The target is a VapC family toxin of a type II toxin-antitoxin system from Sphingomonas.

Target sequence: MRILLDTHFLIWLATDDQVLSRAEQRLLKAADTTILLSTISIWELRVKEAAQARRGKTEPALLAGDAITFARLNELPILAPHVDDYAAPLVPPITHTDPFDEMLLVHAQQLGAKLLTRDDRLSGHALAASPV

Starting binder sequence: NDDDDDDKEFYEIVNKIDDMAQKIAEEHVDEGEEAMEKGAVEIMSEVQKENPELSGEEIALLSPFTSYLLMAKFVAAKAAKAAAQ

Predicted complex (target, then binder):
Amino acid sequence: MRILLDTHFLIWLATDDQVLSRAEQRLLKAADTTILLSTISIWELRVKEAAQARRGKTEPALLAGDAITFARLNELPILAPHVDDYAAPLVPPITHTDPFDEMLLVHAQQLGAKLLTRDDRLSGHALAASPV
Amino acid sequence: NDDDDDDKEFYEIVNKIDDMAQKIAEEHVDEGEEAMEKGAVEIMSEVQKENPELSGEEIALLSPFTSYLLMAKFVAAKAAKAAAQ
């Protein structure tokens, strides 16, 4: 199974994997699981860094550079969506969620992956994974 | 509570972009790629007017996000309209 991490799962995996449930840990450790990352998550981290820097001194949970280093050390691919192409419509469609998660869900569909997320608005969506 | 859900200012800006993108895509669903480009410019212009404190780095990061999000909204709106006919 191909699993795209949402940004929260990337942060948790890179910083404190004890936040992960036993079911989530089993999914991510399974021999047939391929863990993928998106440049959309790196982008979200960079925007938050820039916003925090404007406010002065901040301590973000995970810097974008540290996320990239973590991915390289653990051989986790960071993949870019095709920003020059029209995105395929989501099947099934969604109406409202966090716009970064919407973008990640579109990316997961293009990758033949499921988005690992705890977002209740995506619960039961065919492209979302929420292991129990 | 230490995830991106705790940054109210960040969420307000990103949600404003999302709301504008949804409305533009619905109102201009039958229009071509030029409407998407104009819509992205309109969104970023409004965001900057409402948030004059945003840095150049924040604007540079939000502009391509807005364009990609708006494209996804247009694709979804076109598909929804076609399915309804």
């Amino acid at each position: 199974m191909r699993i795209l991490l949402d940004t929260h799962f990337l942060i948790w995996l890179a910083t404190d994997d004890q936040v992960l449930s036993r079911a989530e840990q089993r999914l991510l450790k399974a021999a047939d699981t391929t863990i993928l990352l998106s440049t959309i998550s790196i982008w979200e981290l960079r925007v938050k860094e820039a916003a925090q820097a404007r406010r002065g001194k901040t301590e973000p949970a995970l810097l974008a550079g540290d996320a990239i280093t973590f991915a390289r050390l653990n051989e986790l691919p960071i993949l870019a969506p095709h920003v020059d192409d029209y995105a395929a419509p989501l099947v099934p469609p969604i109406t409202h969620t966090d716009p970064f998660d919407e973008m990640l869900l579109v990316h997961a569909q293009q990758l033949g992956a499921k988005l690992l997320t705890r977002d209740d608005r995506l619960s039961g969506h065919a492209l979302a994974a929420s292991p129990v | 509570n230490d995830d991106d859900d705790d940054d109210k200012e960040f969420y307000e800006i990103v949600n404003k972009i999302d709301d504008m993108a949804q409305k533009i895509a619905e109102e201009h669903v039958d229009e071509g790629e030029e409407a998407m480009e104009k819509g992205a410019v309109e969104i970023m212009s409004e965001v900057q007017k409402e948030n004059p404190e945003l840095s150049g780095e924040e604007i540079a990061l939000l502009s391509p996000f807005t364009s990609y999000l708006l494209m996804a909204k247009f694709v979804a709106a076109k598909a929804a309209k076609a399915a309804a006919q």

All structures and binding outcomes here are computed predictions rather than measurements.

Q: With the starting binder as the template, what does L69->V in helix 4 do?

A: Predicted affinity falls, and the template keeps L69. Leucine rests against the target's P99 and M103, whereas valine only grazes M103. Farther along the helix, the binder's V75 and A79 lose contact with the target's A88 and P89 region. Valine is probably too short to reach this nonpolar patch well.

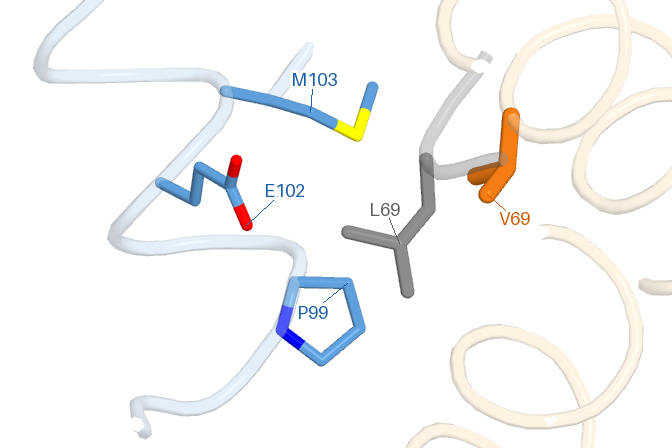
L69->V near target P99, E102 and M103, with the old side chain in gray, the new one in orange and target residues in blue. The close-ups each come from a single predicted structure, whose polar contacts are dashed; some don't hold up in repeat predictions, and the text doesn't count them.

Q: How does the binder fare with I13->A in helix 2?

A: This mutant is far superior by the score and becomes the template. Neither side chain makes a lasting contact with the target, so the effect appears indirect. The binder's Y11 gains contact with target F100, Y68 with target H82, and A72 with target V83. Meanwhile binder F10 leaves target K48 and F100, and binder L62 leaves target V47. A smaller residue may let the helices settle differently against the target.

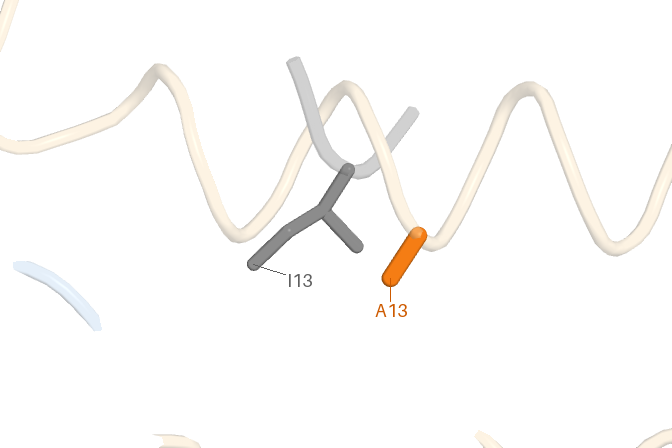
I13->A, with no target residue near enough to be drawn.

Q: What follows from M71->Q in the binder's helix 4?

A: Predicted affinity is about the same, so M71 stays. Both side chains lie against the target's V83, which suggests that the methylene groups of glutamine can supply this contact about as well as methionine does.

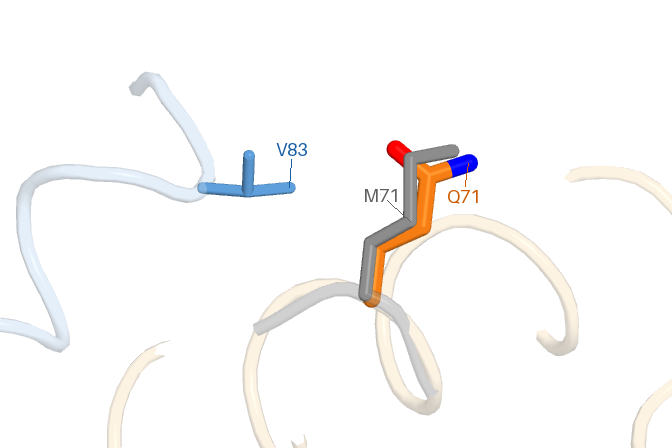
M71->Q beside target V83.

Q: What about A72->R, at the next binder position?

A: The change is expected to reduce affinity sharply and is dropped. Alanine sits against the target's V83 and Y86. Arginine keeps Y86 but leaves V83, forming a salt bridge with target E102 and a hydrogen bond to the backbone of target A88. Distant contacts shift too: binder Y11 loses target F100, and binder E57 loses target A50. Making room for the long side chain seems to displace the binder, at a cost the new polar bonds do not repay.

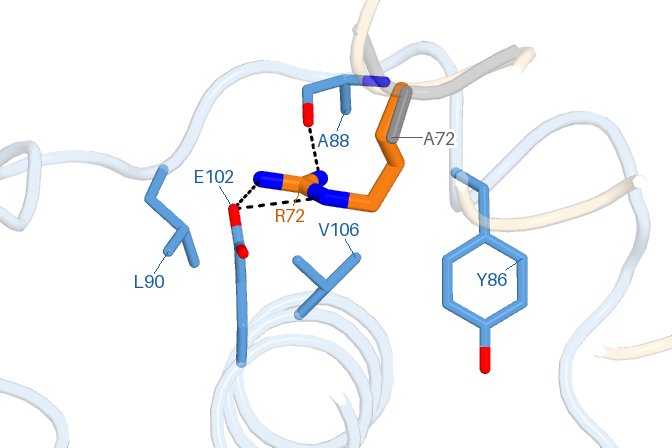
A72->R among target Y86, A88, L90, E102 and V106, with the old binder overlaid on the new pose.

Q: And A72->L at the same site?

A: Predicted affinity falls steeply, and the template retains A72. Leucine meets the target's M103 and V106 in place of V83 and Y86. Binder L69 gains target P99 and M103, but binder Y68 loses target H82, and binder V75 loses target V83 and D84. Since a charged and a nonpolar replacement both fare badly, size is the likely problem. Alanine probably lets this helix lie close to the target.

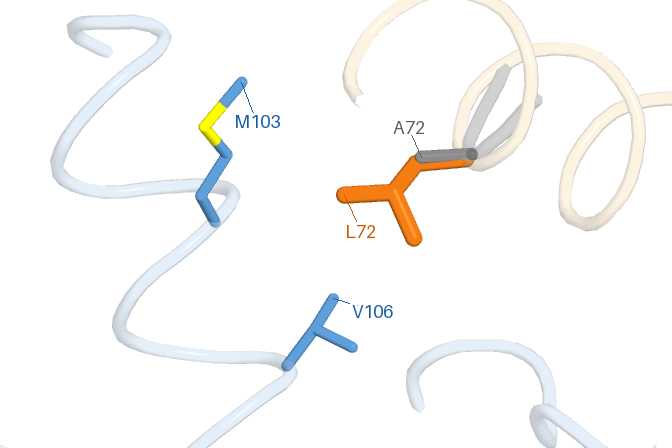
A72->L near target M103 and V106, with the old binder overlaid on the new pose.

Q: What is the effect of Y11->E in the binder's helix 2?

A: The mutant is far inferior by the score and is set aside. Tyrosine donates or accepts a hydrogen bond through its hydroxyl, and here it bonds to the target's E44 while lying against target F100. Glutamate holds no stable target contact, and binder Y68 also loses target W43. Glutamate lacks the ring, and its negative charge is probably unwelcome near E44.

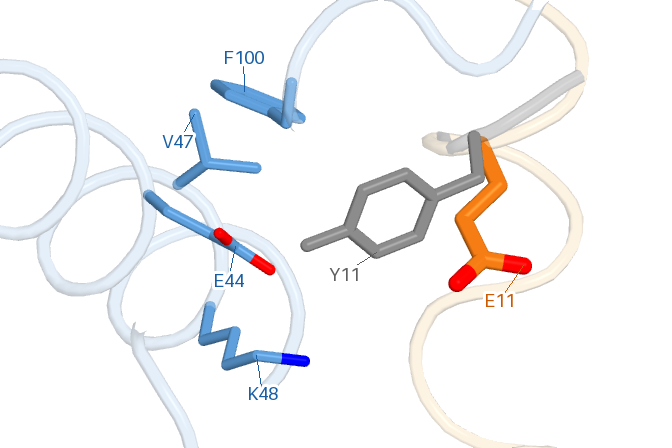
Y11->E with target E44, V47, K48 and F100.

Q: How does D7->N, in a loop near the binder's N-terminus, compare with the template?

A: The two are about level by the score, and D7 remains. Aspartate only brushes the target's K48 and A51, while neutral asparagine makes fuller contact with both. Neither the charge nor the closer fit appears to count for much here.

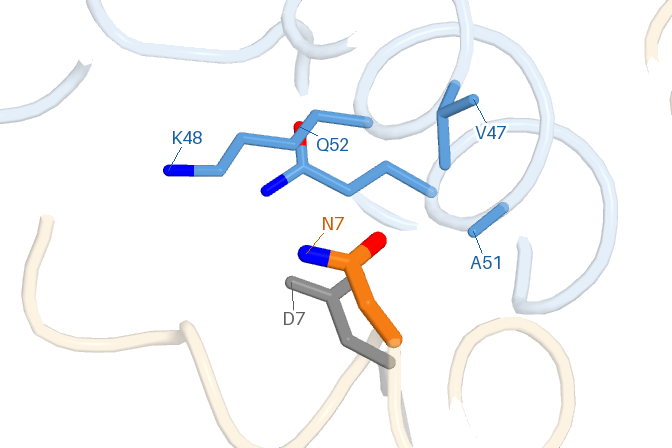
D7->N with target V47, K48, A51 and Q52.

Q: What happens with E57->D in the binder's helix 4?

A: Predicted affinity hardly moves, so the template keeps E57. Glutamate leans on the target's A50, and aspartate, one methylene shorter with the same charge, scarcely reaches it. That contact seems to contribute little.

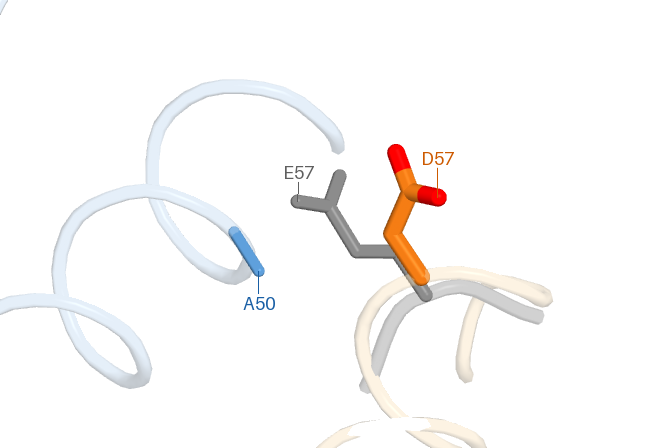
E57->D beside target A50.

Q: What does E58->P do at the neighboring binder position?

A: It is expected to hurt greatly and is not kept. Glutamate lies along the target's A50, A51 and R54 and forms a salt bridge with R54. The proline mutant cannot be placed reliably on the target, so its contacts are unknown. Proline removes the charge and lacks the backbone NH used in helical hydrogen bonding, and either could contribute.

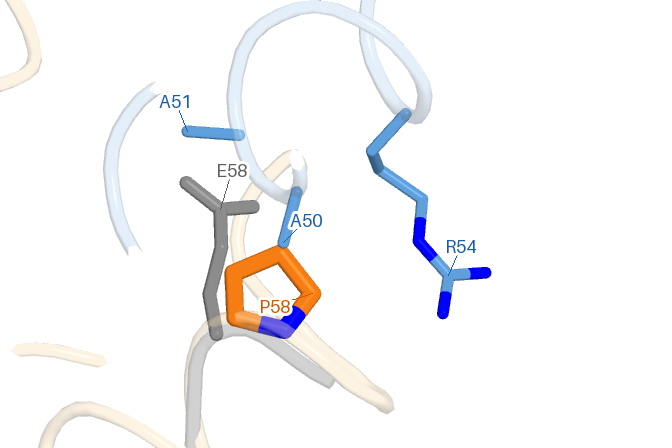
E58->P with target A50, A51 and R54.

Q: What comes of D18->S in the binder's helix 2?

A: Predicted affinity rises, and this mutant, which also carries I13->A, becomes the template. Aspartate touches the target's P99 but puts a negative charge close to target E102. Serine keeps the P99 contact without the charge, and binder L69 gains contact with target M103. Relief of the repulsion between two acidic side chains is the likely reason.

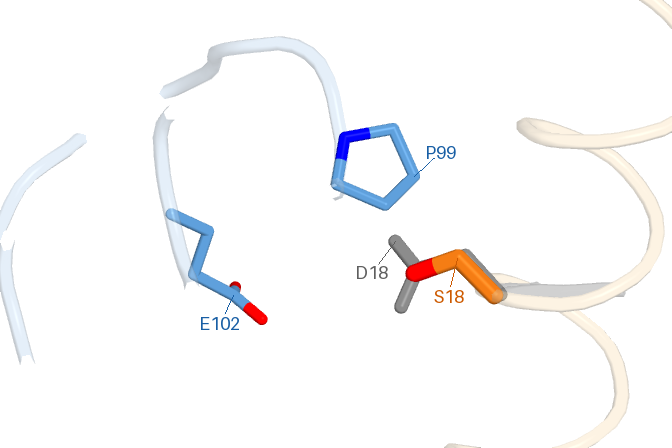
D18->S near target P99 and E102.

Q: Back in the binder's loop, how does D7->E fare?

A: Predicted affinity is essentially unchanged, and D7 stays. In this template, aspartate skims the target's K48, A51, Q52 and R55. The longer glutamate settles against K48 and A51, with a salt bridge to K48 and a hydrogen bond to Q52. Binder E9 also gains a salt bridge with target R55, and binder Y11 a hydrogen bond to target K48. The added contacts do not explain the flat result, though polar bonds often only replace bonds to water.

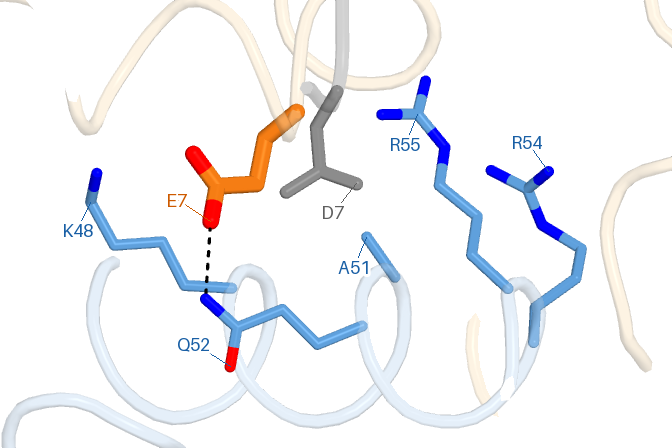
D7->E with target K48, A51, Q52, R54 and R55.

Q: What does the binder change Y11->F bring?

A: A large fall in predicted affinity, so Y11 is retained. Removing the hydroxyl removes the hydrogen bond to the target's E44, and the ring no longer stays against target F100. A new salt bridge between binder E9 and target R55 does not compensate. Together with Y11->E, this suggests that the site needs both ring and hydroxyl, with the hydrogen bond perhaps holding the ring in place.

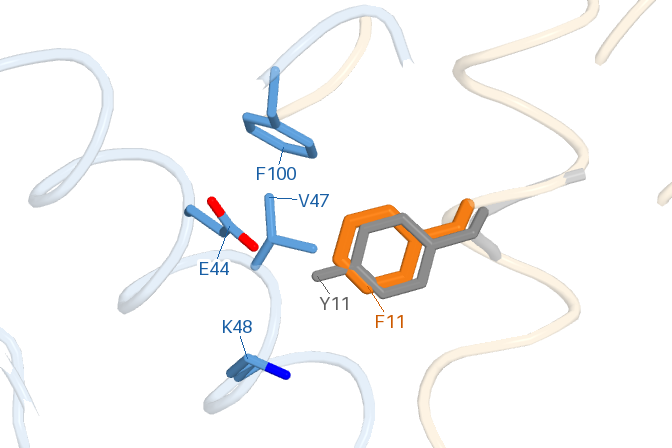
Y11->F with target E44, V47, K48 and F100.

Q: What is the result of D6->P in the binder's helix 1?

A: The mutant is comparable by the score, and the template keeps D6. Aspartate has a salt bridge with the target's K57 and a backbone hydrogen bond to target R55. Proline preserves only the backbone bond, while binder E9 gains a salt bridge with R55. Either the K57 bridge matters little or the new one offsets its loss.

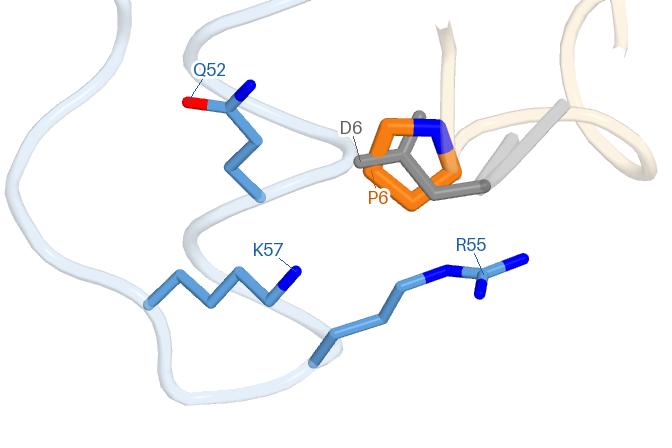
D6->P with target Q52, R55 and K57.

Q: How does L69->M in the binder's helix 4 turn out?

A: It is expected neither to help nor to hurt appreciably, and L69 remains. Methionine contacts the target's M103 as leucine does, although binder Y68 loses its hydrogen bond to the backbone of target H82. Alongside the valine result, which came from an earlier template, this suggests that the position needs a nonpolar side chain with enough reach.

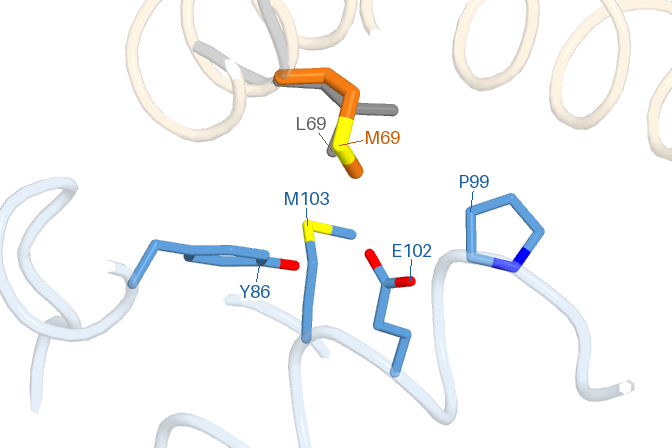
L69->M with target Y86, P99, E102 and M103.

Q: What about Y68->L, one binder residue earlier?

A: Predicted affinity falls a long way, and the change is dropped. Tyrosine spans the target's W43, P81, H82, V83 and M103 and hydrogen-bonds to the H82 backbone. Leucine reaches only target Y86 and M103. Nearby, binder A72 loses target V83 and Y86, and binder V75 moves from target V83 toward A88 and P89. The broad aromatic side chain probably sets the position of this part of the helix.

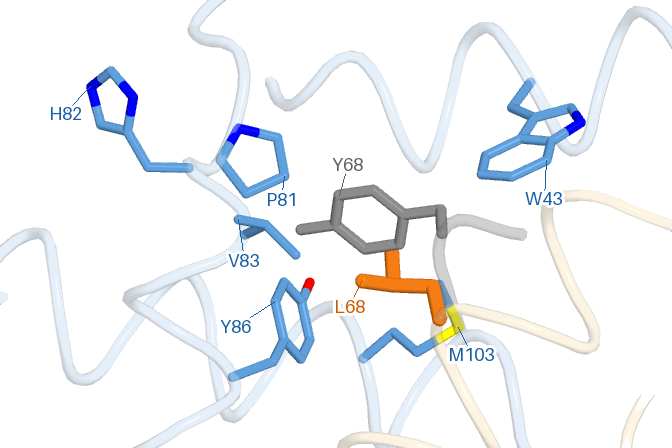
Y68->L among target W43, P81, H82, V83, Y86 and M103.

Q: How does the binder respond to E58->M in helix 4?

A: The mutant is far inferior by the score, so E58 stays. Methionine still touches the target's A50 and A51 but loses R54, salt bridge included. Binder L61 loses target R46, and binder Y68 loses target W43 and its bond to the H82 backbone. Methionine suits a helix, yet it fares badly as proline does, which points to the missing charge pair with R54 as a shared cause.

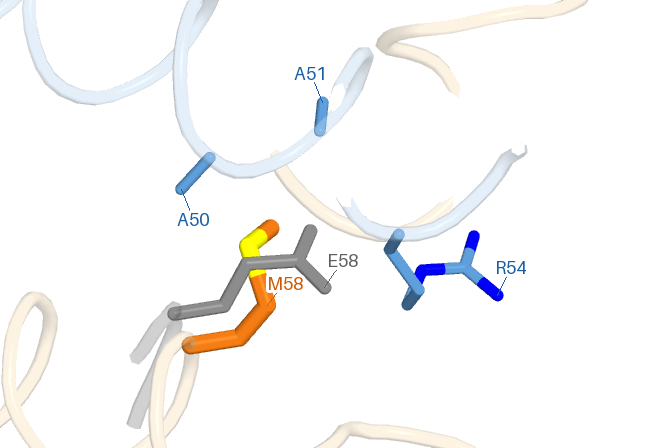
E58->M with target A50, A51 and R54.

The best design overall carries I13->A and D18->S. It is far superior to the starting binder by the score, and its interface is predicted with confidence.

Final binder sequence: NDDDDDDKEFYEAVNKISDMAQKIAEEHVDEGEEAMEKGAVEIMSEVQKENPELSGEEIALLSPFTSYLLMAKFVAAKAAKAAAQ

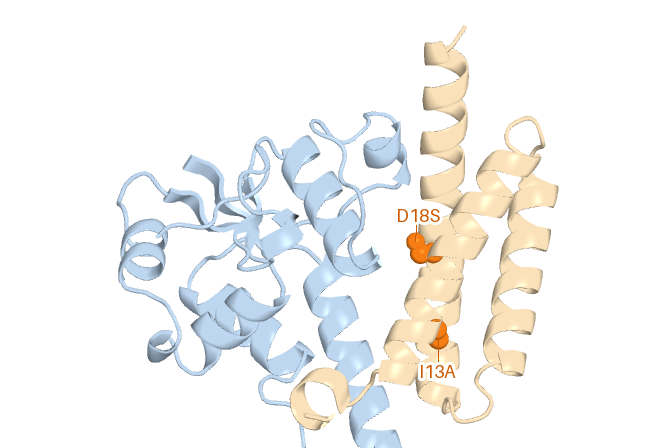
The whole final complex, with the target in pale blue, the binder in pale orange and the changed side chains, A13 and S18, as orange spheres.

Against this target, the predictions favor a binder anchored by Y11, Y68 and E58. Tyrosine at 11 joins a hydrogen bond to target E44 with contact on F100. Tyrosine at 68 covers the target surface formed by W43, P81, H82, V83 and M103, and glutamate at 58 pairs with target R54. In support, binder position 69 does well with leucine or methionine against target M103.

The predictions also favor small side chains at particular binder sites: alanine at 13, away from direct contact, alanine at 72, against target V83 and Y86, and neutral serine at 18, near target E102. They argue against bulk at 72, a short branched residue at 69, a negative charge at 18, and giving up either tyrosine or the acid at 58. Binder positions 6, 7, 57 and 71 tolerate the changes tried, and extra polar contacts from the N-terminal loop bring no clear gain in predicted affinity.